Shaping an antibody against a four-helix bundle copper-binding protein

Let us begin with a histidine. It sits between two glycines, in a loop flanked by helices rich in acidic side chains, and it marks our site on a four-helix bundle copper-binding protein from Sphingobacterium. Our binder is an antibody Fv. Every structure and binding effect here comes from computation, not from measurement.

Here is the target: MAYDELVKRCIDLCQQCETACLTCADACLNEKDIDMLRDCIKTDLECAEICGVTARILALNGDFQKDIVRLCQQLCEACAEECEKHAGHGMEHCEACAKACRACAEACKKLVA

Here is the starting antibody: VH: EVQLQQSGTVLARPGASVKMSCKASGYTFTKYFIHWVKQRPGQGLEWIGTINPKHGGTSYNQKFKGKAKLTAVTSASTAYMEVSSLTNEDSAVYYCTRNLDNAPGGFYYWGQGTSVTVSS VL: DVLMTQTPLSLPVSLGDQASISCRSSQSLDTASGTIYVEWYLQKPGQSPKLLIYKLSNRASGVPDRFSGSGSGTDFTLKISRVEAEDLGVYYCFQARGSFTFGGGTKLEIK

Numbering runs sequentially along each chain, not by an antibody scheme. I label antibody residues heavy-chain or light-chain; all others belong to the target.

Our histidine is H89. At the outset, light-chain CDR-L3 lies against its loop, while CDR-L1 reaches E95. The heavy chain covers M36, K85 and H86 and extends to D33, R38 and D39. Each variant is built on the current lead, the best design so far, and compared with it.

1. We start with light-chain A32→Y, in CDR-L1. Against the target, this variant is predicted to perform on par with the current lead. The alanine only grazes E92, whereas the tyrosine rests against it, and heavy-chain N102 gains contact with K85. But light-chain Y37 loses its hydrogen bond to E95, so gains and losses may cancel. We keep the starting design.

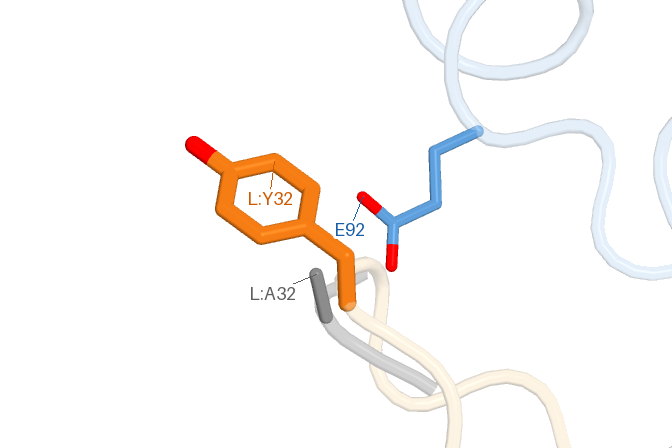
Light-chain A32→Y beside target E92, with the old side chain gray, the new one orange and target residues blue. These views use one predicted model apiece and draw its polar contacts as dashes; the text counts only contacts that most of the models share.

2. With heavy-chain F33→I and light-chain Y37→F in place, the binder is predicted to underperform the current lead. In CDR-H1, the phenylalanine lies against M36, K85 and H86; in CDR-L1, the tyrosine covers A87 and G88 and hydrogen-bonds to E95. The replacements remove the first residue's ring and the second's hydroxyl. Either could matter, but the variant has no reliable pose to inspect.

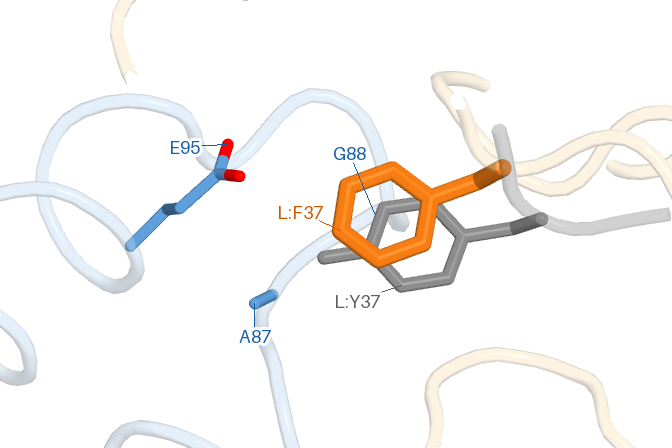
Light-chain Y37→F with target A87, G88 and E95.

3. For heavy-chain F33→Q together with heavy-chain T50→V, the computed call is weakened binding. Glutamine puts a polar amide where the ring meets M36, while valine removes a hydroxyl from a CDR-H2 residue that hardly reaches that methionine. Lost nonpolar packing is a plausible cause, though the complex is too uncertain to confirm it.

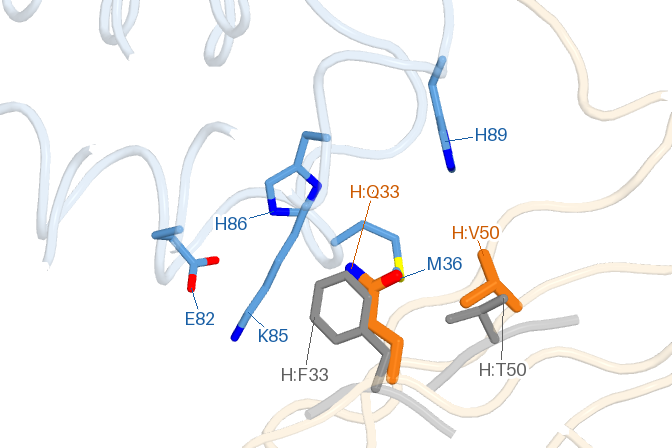
Heavy-chain F33→Q and T50→V with target M36, E82, K85, H86 and H89.

4. Next come heavy-chain F33→A and light-chain Y37→R. In the prediction, this form performs worse than the current lead. Alanine gives up most of the bulk that covers M36, K85 and H86. Arginine could in principle pair with E95, but it sacrifices the ring lying on A87 and G88. Without a trustworthy placement, we cannot divide the blame.

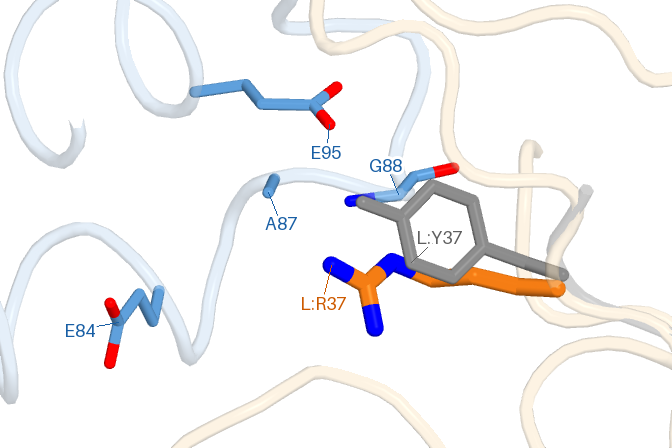
Light-chain Y37→R with target E84, A87, G88 and E95, the variant laid onto the earlier design's pose.

5. Computed for heavy-chain N52→P with light-chain S33→A: weaker binding to the target. The asparagine, in CDR-H2, hydrogen-bonds to D39, and the serine, in CDR-L1, to E95. Neither new side chain can make such a bond, and proline also constrains the backbone. These are possible explanations only, since no dependable pose emerges.

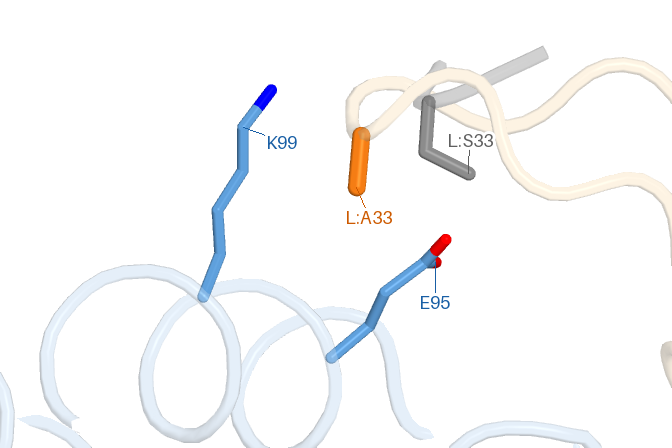
Light-chain S33→A with target E95 and K99.

6. Now take heavy-chain F33→R with heavy-chain S59→N. This variant's predicted affinity decreases. Arginine brings positive charge to a position facing M36 and K85, probably an awkward fit. Asparagine enlarges a CDR-H2 serine that hydrogen-bonds to D33 and touches M36. The new contacts cannot be placed with confidence, and the starting design remains the lead.

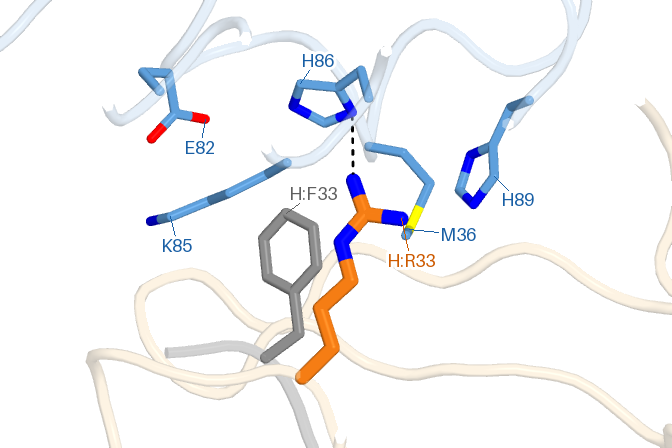
Heavy-chain F33→R with target M36, E82, K85, H86 and H89.

7. Here is heavy-chain N52→D alone. Against the target, the variant is predicted to perform better than the current lead. The asparagine's hydrogen bond to D39 disappears; the aspartate settles against M36, with its negative charge close to that of D39. Heavy-chain F33 also loses contact with K85. We might expect a penalty from all this, so the contacts do not readily explain the gain. We carry the aspartate forward.

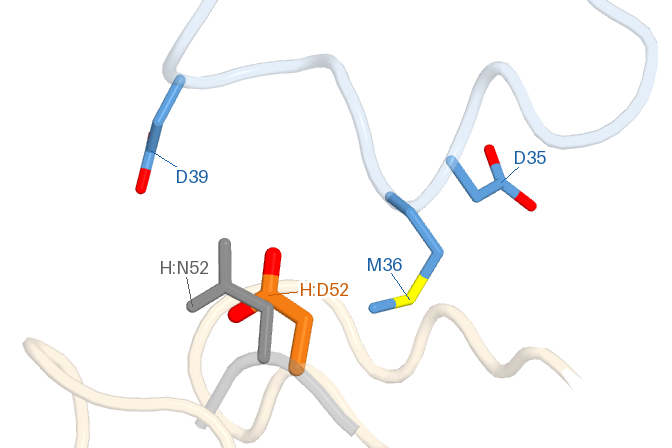
Heavy-chain N52→D with target D35, M36 and D39.

8. With heavy-chain F33→L and heavy-chain H55→N in place, the modelled binder outperforms the current lead. Leucine keeps nonpolar contact with M36 and trades H86 for K85. In CDR-H2, asparagine preserves the histidine's hydrogen bond to D39 but leaves R38.

Notice that heavy-chain D52 now forms a salt bridge with K85, although it also approaches the like-charged E82. That bridge may help offset what is lost, including backbone hydrogen bonds from heavy-chain K31 to K85 and from light-chain R97 to H89. Both replacements stay, and we cannot credit either alone.

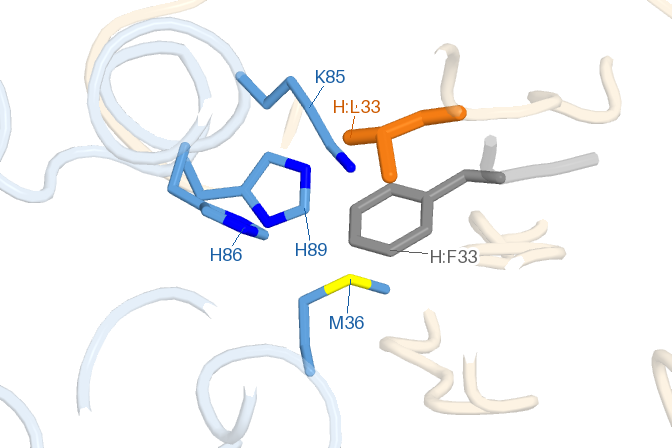
Heavy-chain F33→L with target M36, K85, H86 and H89.

9. For heavy-chain L33→N with heavy-chain D52→N, the computed call is greatly weakened binding. One replacement puts an amide in place of the leucine touching M36 and K85; the other removes the charge that pairs with K85. No credible pose remains, but I would infer that disturbing both partners of this lysine is costly. The lead stands.

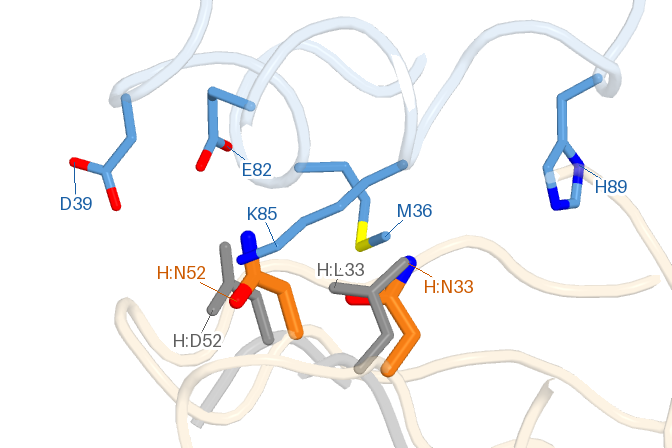
Heavy-chain D52→N and L33→N with target M36, D39, E82, K85 and H89.

10. Consider heavy-chain K54→V, heavy-chain N55→L and light-chain T35→K together. This form is predicted to perform worse than the current lead. Before, the lysine brushes D39, the asparagine hydrogen-bonds to it, and the CDR-L1 threonine hydrogen-bonds to E95. Afterwards the antibody sits differently: valine and leucine find no lasting contact, and the new lysine just reaches V112 and A113. Giving up polar partners for those acids may be what dislodges it.

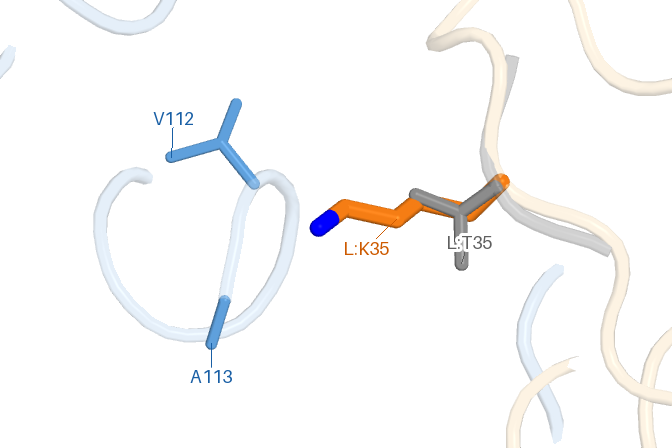
Light-chain T35→K with target V112 and A113, the old binder laid onto the new pose.

11. Computed for heavy-chain N99→L with heavy-chain N102→G, both in CDR-H3: tighter binding to the target. The first asparagine has no stable contact, whereas leucine lies against H89. The second rests on E84, which glycine scarcely touches.

Elsewhere, the backbones of heavy-chain G106 and heavy-chain T30 gain hydrogen bonds to H89 and K85, respectively. Heavy-chain K31 reaches E81, while heavy-chain P104 withdraws from A87 and G88. Leucine covering the histidine and glycine letting the loop adjust could both contribute. The pair goes forward.

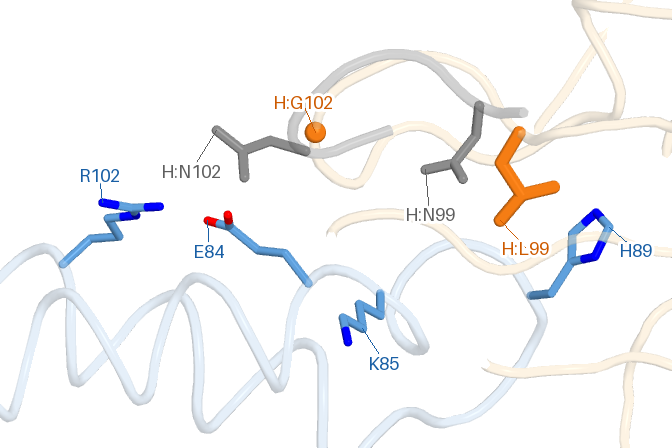
Heavy-chain N99→L and N102→G with target E84, K85, H89 and R102.

12. We turn to heavy-chain Y32→H, heavy-chain P104→Q and light-chain A32→S. The variant's predicted affinity increases. The heavy-chain positions stay marginal, skimming K85 and G88, respectively, before and after. The serine, however, turns a glancing contact with E92 into hydrogen bonds through both backbone and side chain. A small hydroxyl donor suits a carboxylate, making this the most visible explanation, though it is not tested alone. All three replacements join the lead.

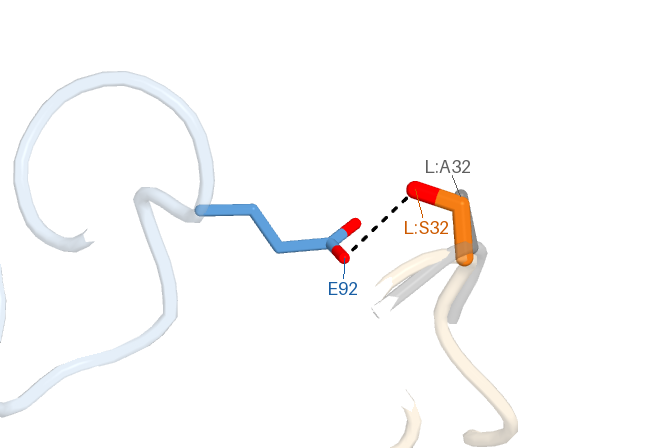
Light-chain A32→S with target E92.

13. Next is heavy-chain A103→L, in CDR-H3. Against the target, it is predicted to perform on par with the current lead. Alanine lightly touches E84, A87, G88 and E95; leucine presses against E84, E95 and the target's K99. These neighbors are all charged, so they may offer little reward for extra hydrocarbon. We keep the alanine.

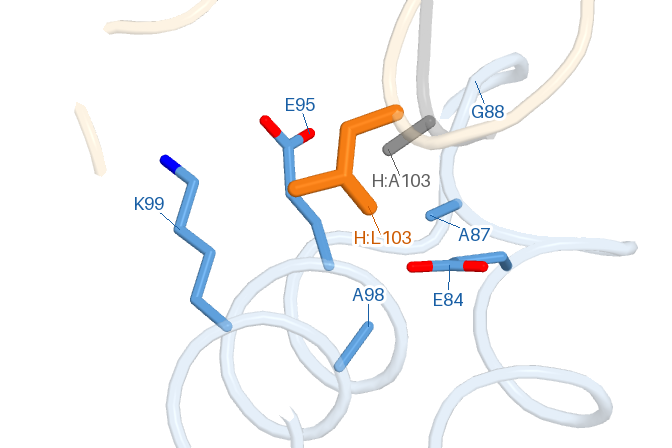
Heavy-chain A103→L with target E84, A87, G88, E95, A98 and K99.

14. With heavy-chain G106→P and light-chain E39→H in place, the binder is expected to underperform the current lead. Both original residues hydrogen-bond to H89, the glycine through its backbone. Proline, rigid and lacking a backbone NH, makes no sustained contact, and the new histidine merely grazes G88. Heavy-chain F107 also leaves H89. Light-chain A96 gains a backbone hydrogen bond with G90, but this apparently cannot make up for the looser hold on H89.

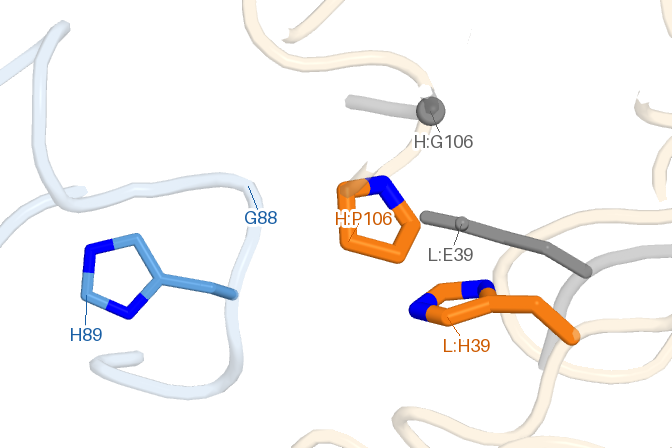
Light-chain E39→H and heavy-chain G106→P with target G88 and H89.

15. For heavy-chain L33→Y with heavy-chain G57→Y, the computed call is weakened binding. The first tyrosine retains leucine's contacts with M36 and K85, adds H86, and hydrogen-bonds to H86 and the M36 backbone. The second, in CDR-H2, lies on D35 and R38, where glycine only skims D35 and M36.

But look at the neighbors. Heavy-chain T30 and heavy-chain T58 lose backbone hydrogen bonds to K85 and D35, and heavy-chain S59 no longer rests against D33. The added bulk may win local contacts while displacing others.

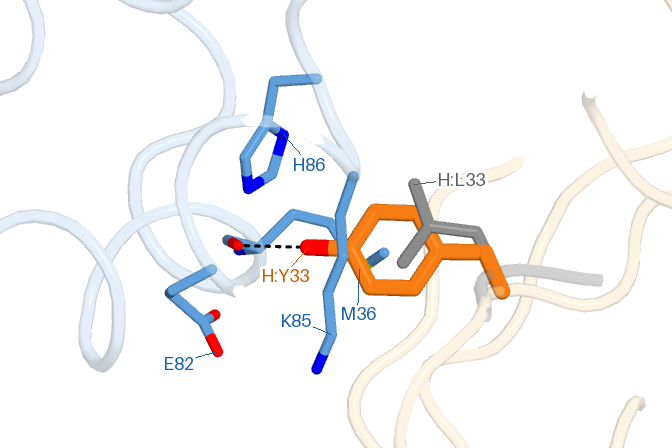
Heavy-chain L33→Y with target M36, E82, K85 and H86.

16. Now we try light-chain F100→I, in CDR-L3. In the prediction, this form performs on a par with the current lead. Phenylalanine lies against H89, which isoleucine hardly reaches, while heavy-chain L33 picks up contact with H86. The ring seems dispensable, perhaps because other residues still surround H89. The lead is unchanged.

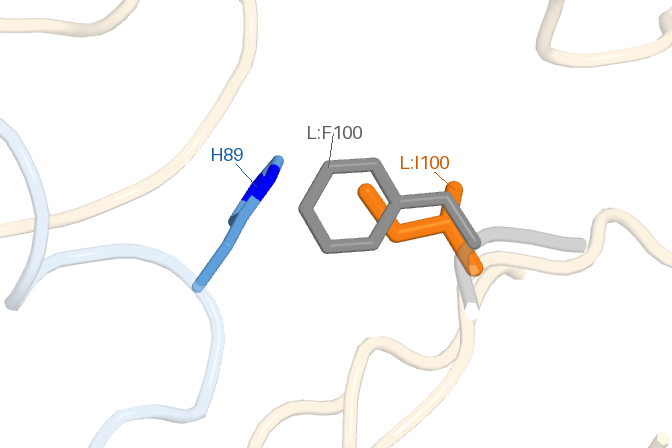
Light-chain F100→I with target H89.

17. Computed for light-chain F100→H: essentially unaltered binding to the target. Histidine preserves the ring contact with H89 and adds a hydrogen bond to it. Heavy-chain A103 gains contact with E95, but heavy-chain T58 loses its backbone bond to D35. The exchange appears roughly even, and phenylalanine stays.

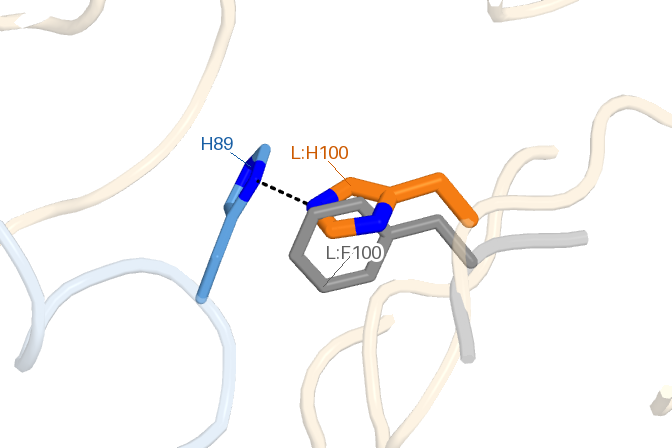
Light-chain F100→H with target H89.

Our best design is therefore variant 12, carrying heavy-chain Y32→H, F33→L, N52→D, H55→N, N99→L, N102→G and P104→Q, plus light-chain A32→S. It is predicted to bind far better than the starting antibody, with moderate confidence in the modelled interface.

Here is its sequence: VH: EVQLQQSGTVLARPGASVKMSCKASGYTFTKHLIHWVKQRPGQGLEWIGTIDPKNGGTSYNQKFKGKAKLTAVTSASTAYMEVSSLTNEDSAVYYCTRLLDGAQGGFYYWGQGTSVTVSS VL: DVLMTQTPLSLPVSLGDQASISCRSSQSLDTSSGTIYVEWYLQKPGQSPKLLIYKLSNRASGVPDRFSGSGSGTDFTLKISRVEAEDLGVYYCFQARGSFTFGGGTKLEIK

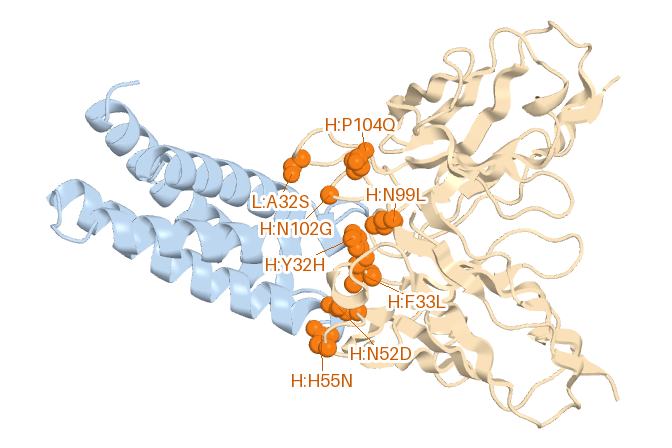
The whole final complex, with the target pale blue, the binder pale orange and side chains that differ from the start as orange spheres.

So what does this target want? The predictions favor enclosing H89 with nonpolar side chains, including heavy-chain L99 and F107 and light-chain F94 and Y37, while light-chain E39 and the heavy-chain G106 backbone supply hydrogen bonds. Light-chain position 100 is more forgiving, accepting phenylalanine, isoleucine or histidine.

At M36 and K85, they favor leucine at heavy-chain position 33, beside an aspartate at heavy-chain position 52 that pairs with the lysine despite the acids nearby. The exposed acids suit small polar partners: heavy-chain N55 for D39, heavy-chain S59 for D33, and light-chain T31, S32 and S33 for E92. Light-chain Y37 hydrogen-bonds to E95, and salt bridges join heavy-chain K31 to E81, light-chain R97 to E92 and light-chain K55 to E95.

The cautions come mostly from combined replacements, so hold them loosely. The predictions discourage tiny, polar or charged side chains at heavy-chain position 33, stripping hydrogen-bond partners from the acids, and disturbing the bonds to H89. Nor do they reward bulk for its own sake: a new contact seems worth having only if the surrounding interface stays in place.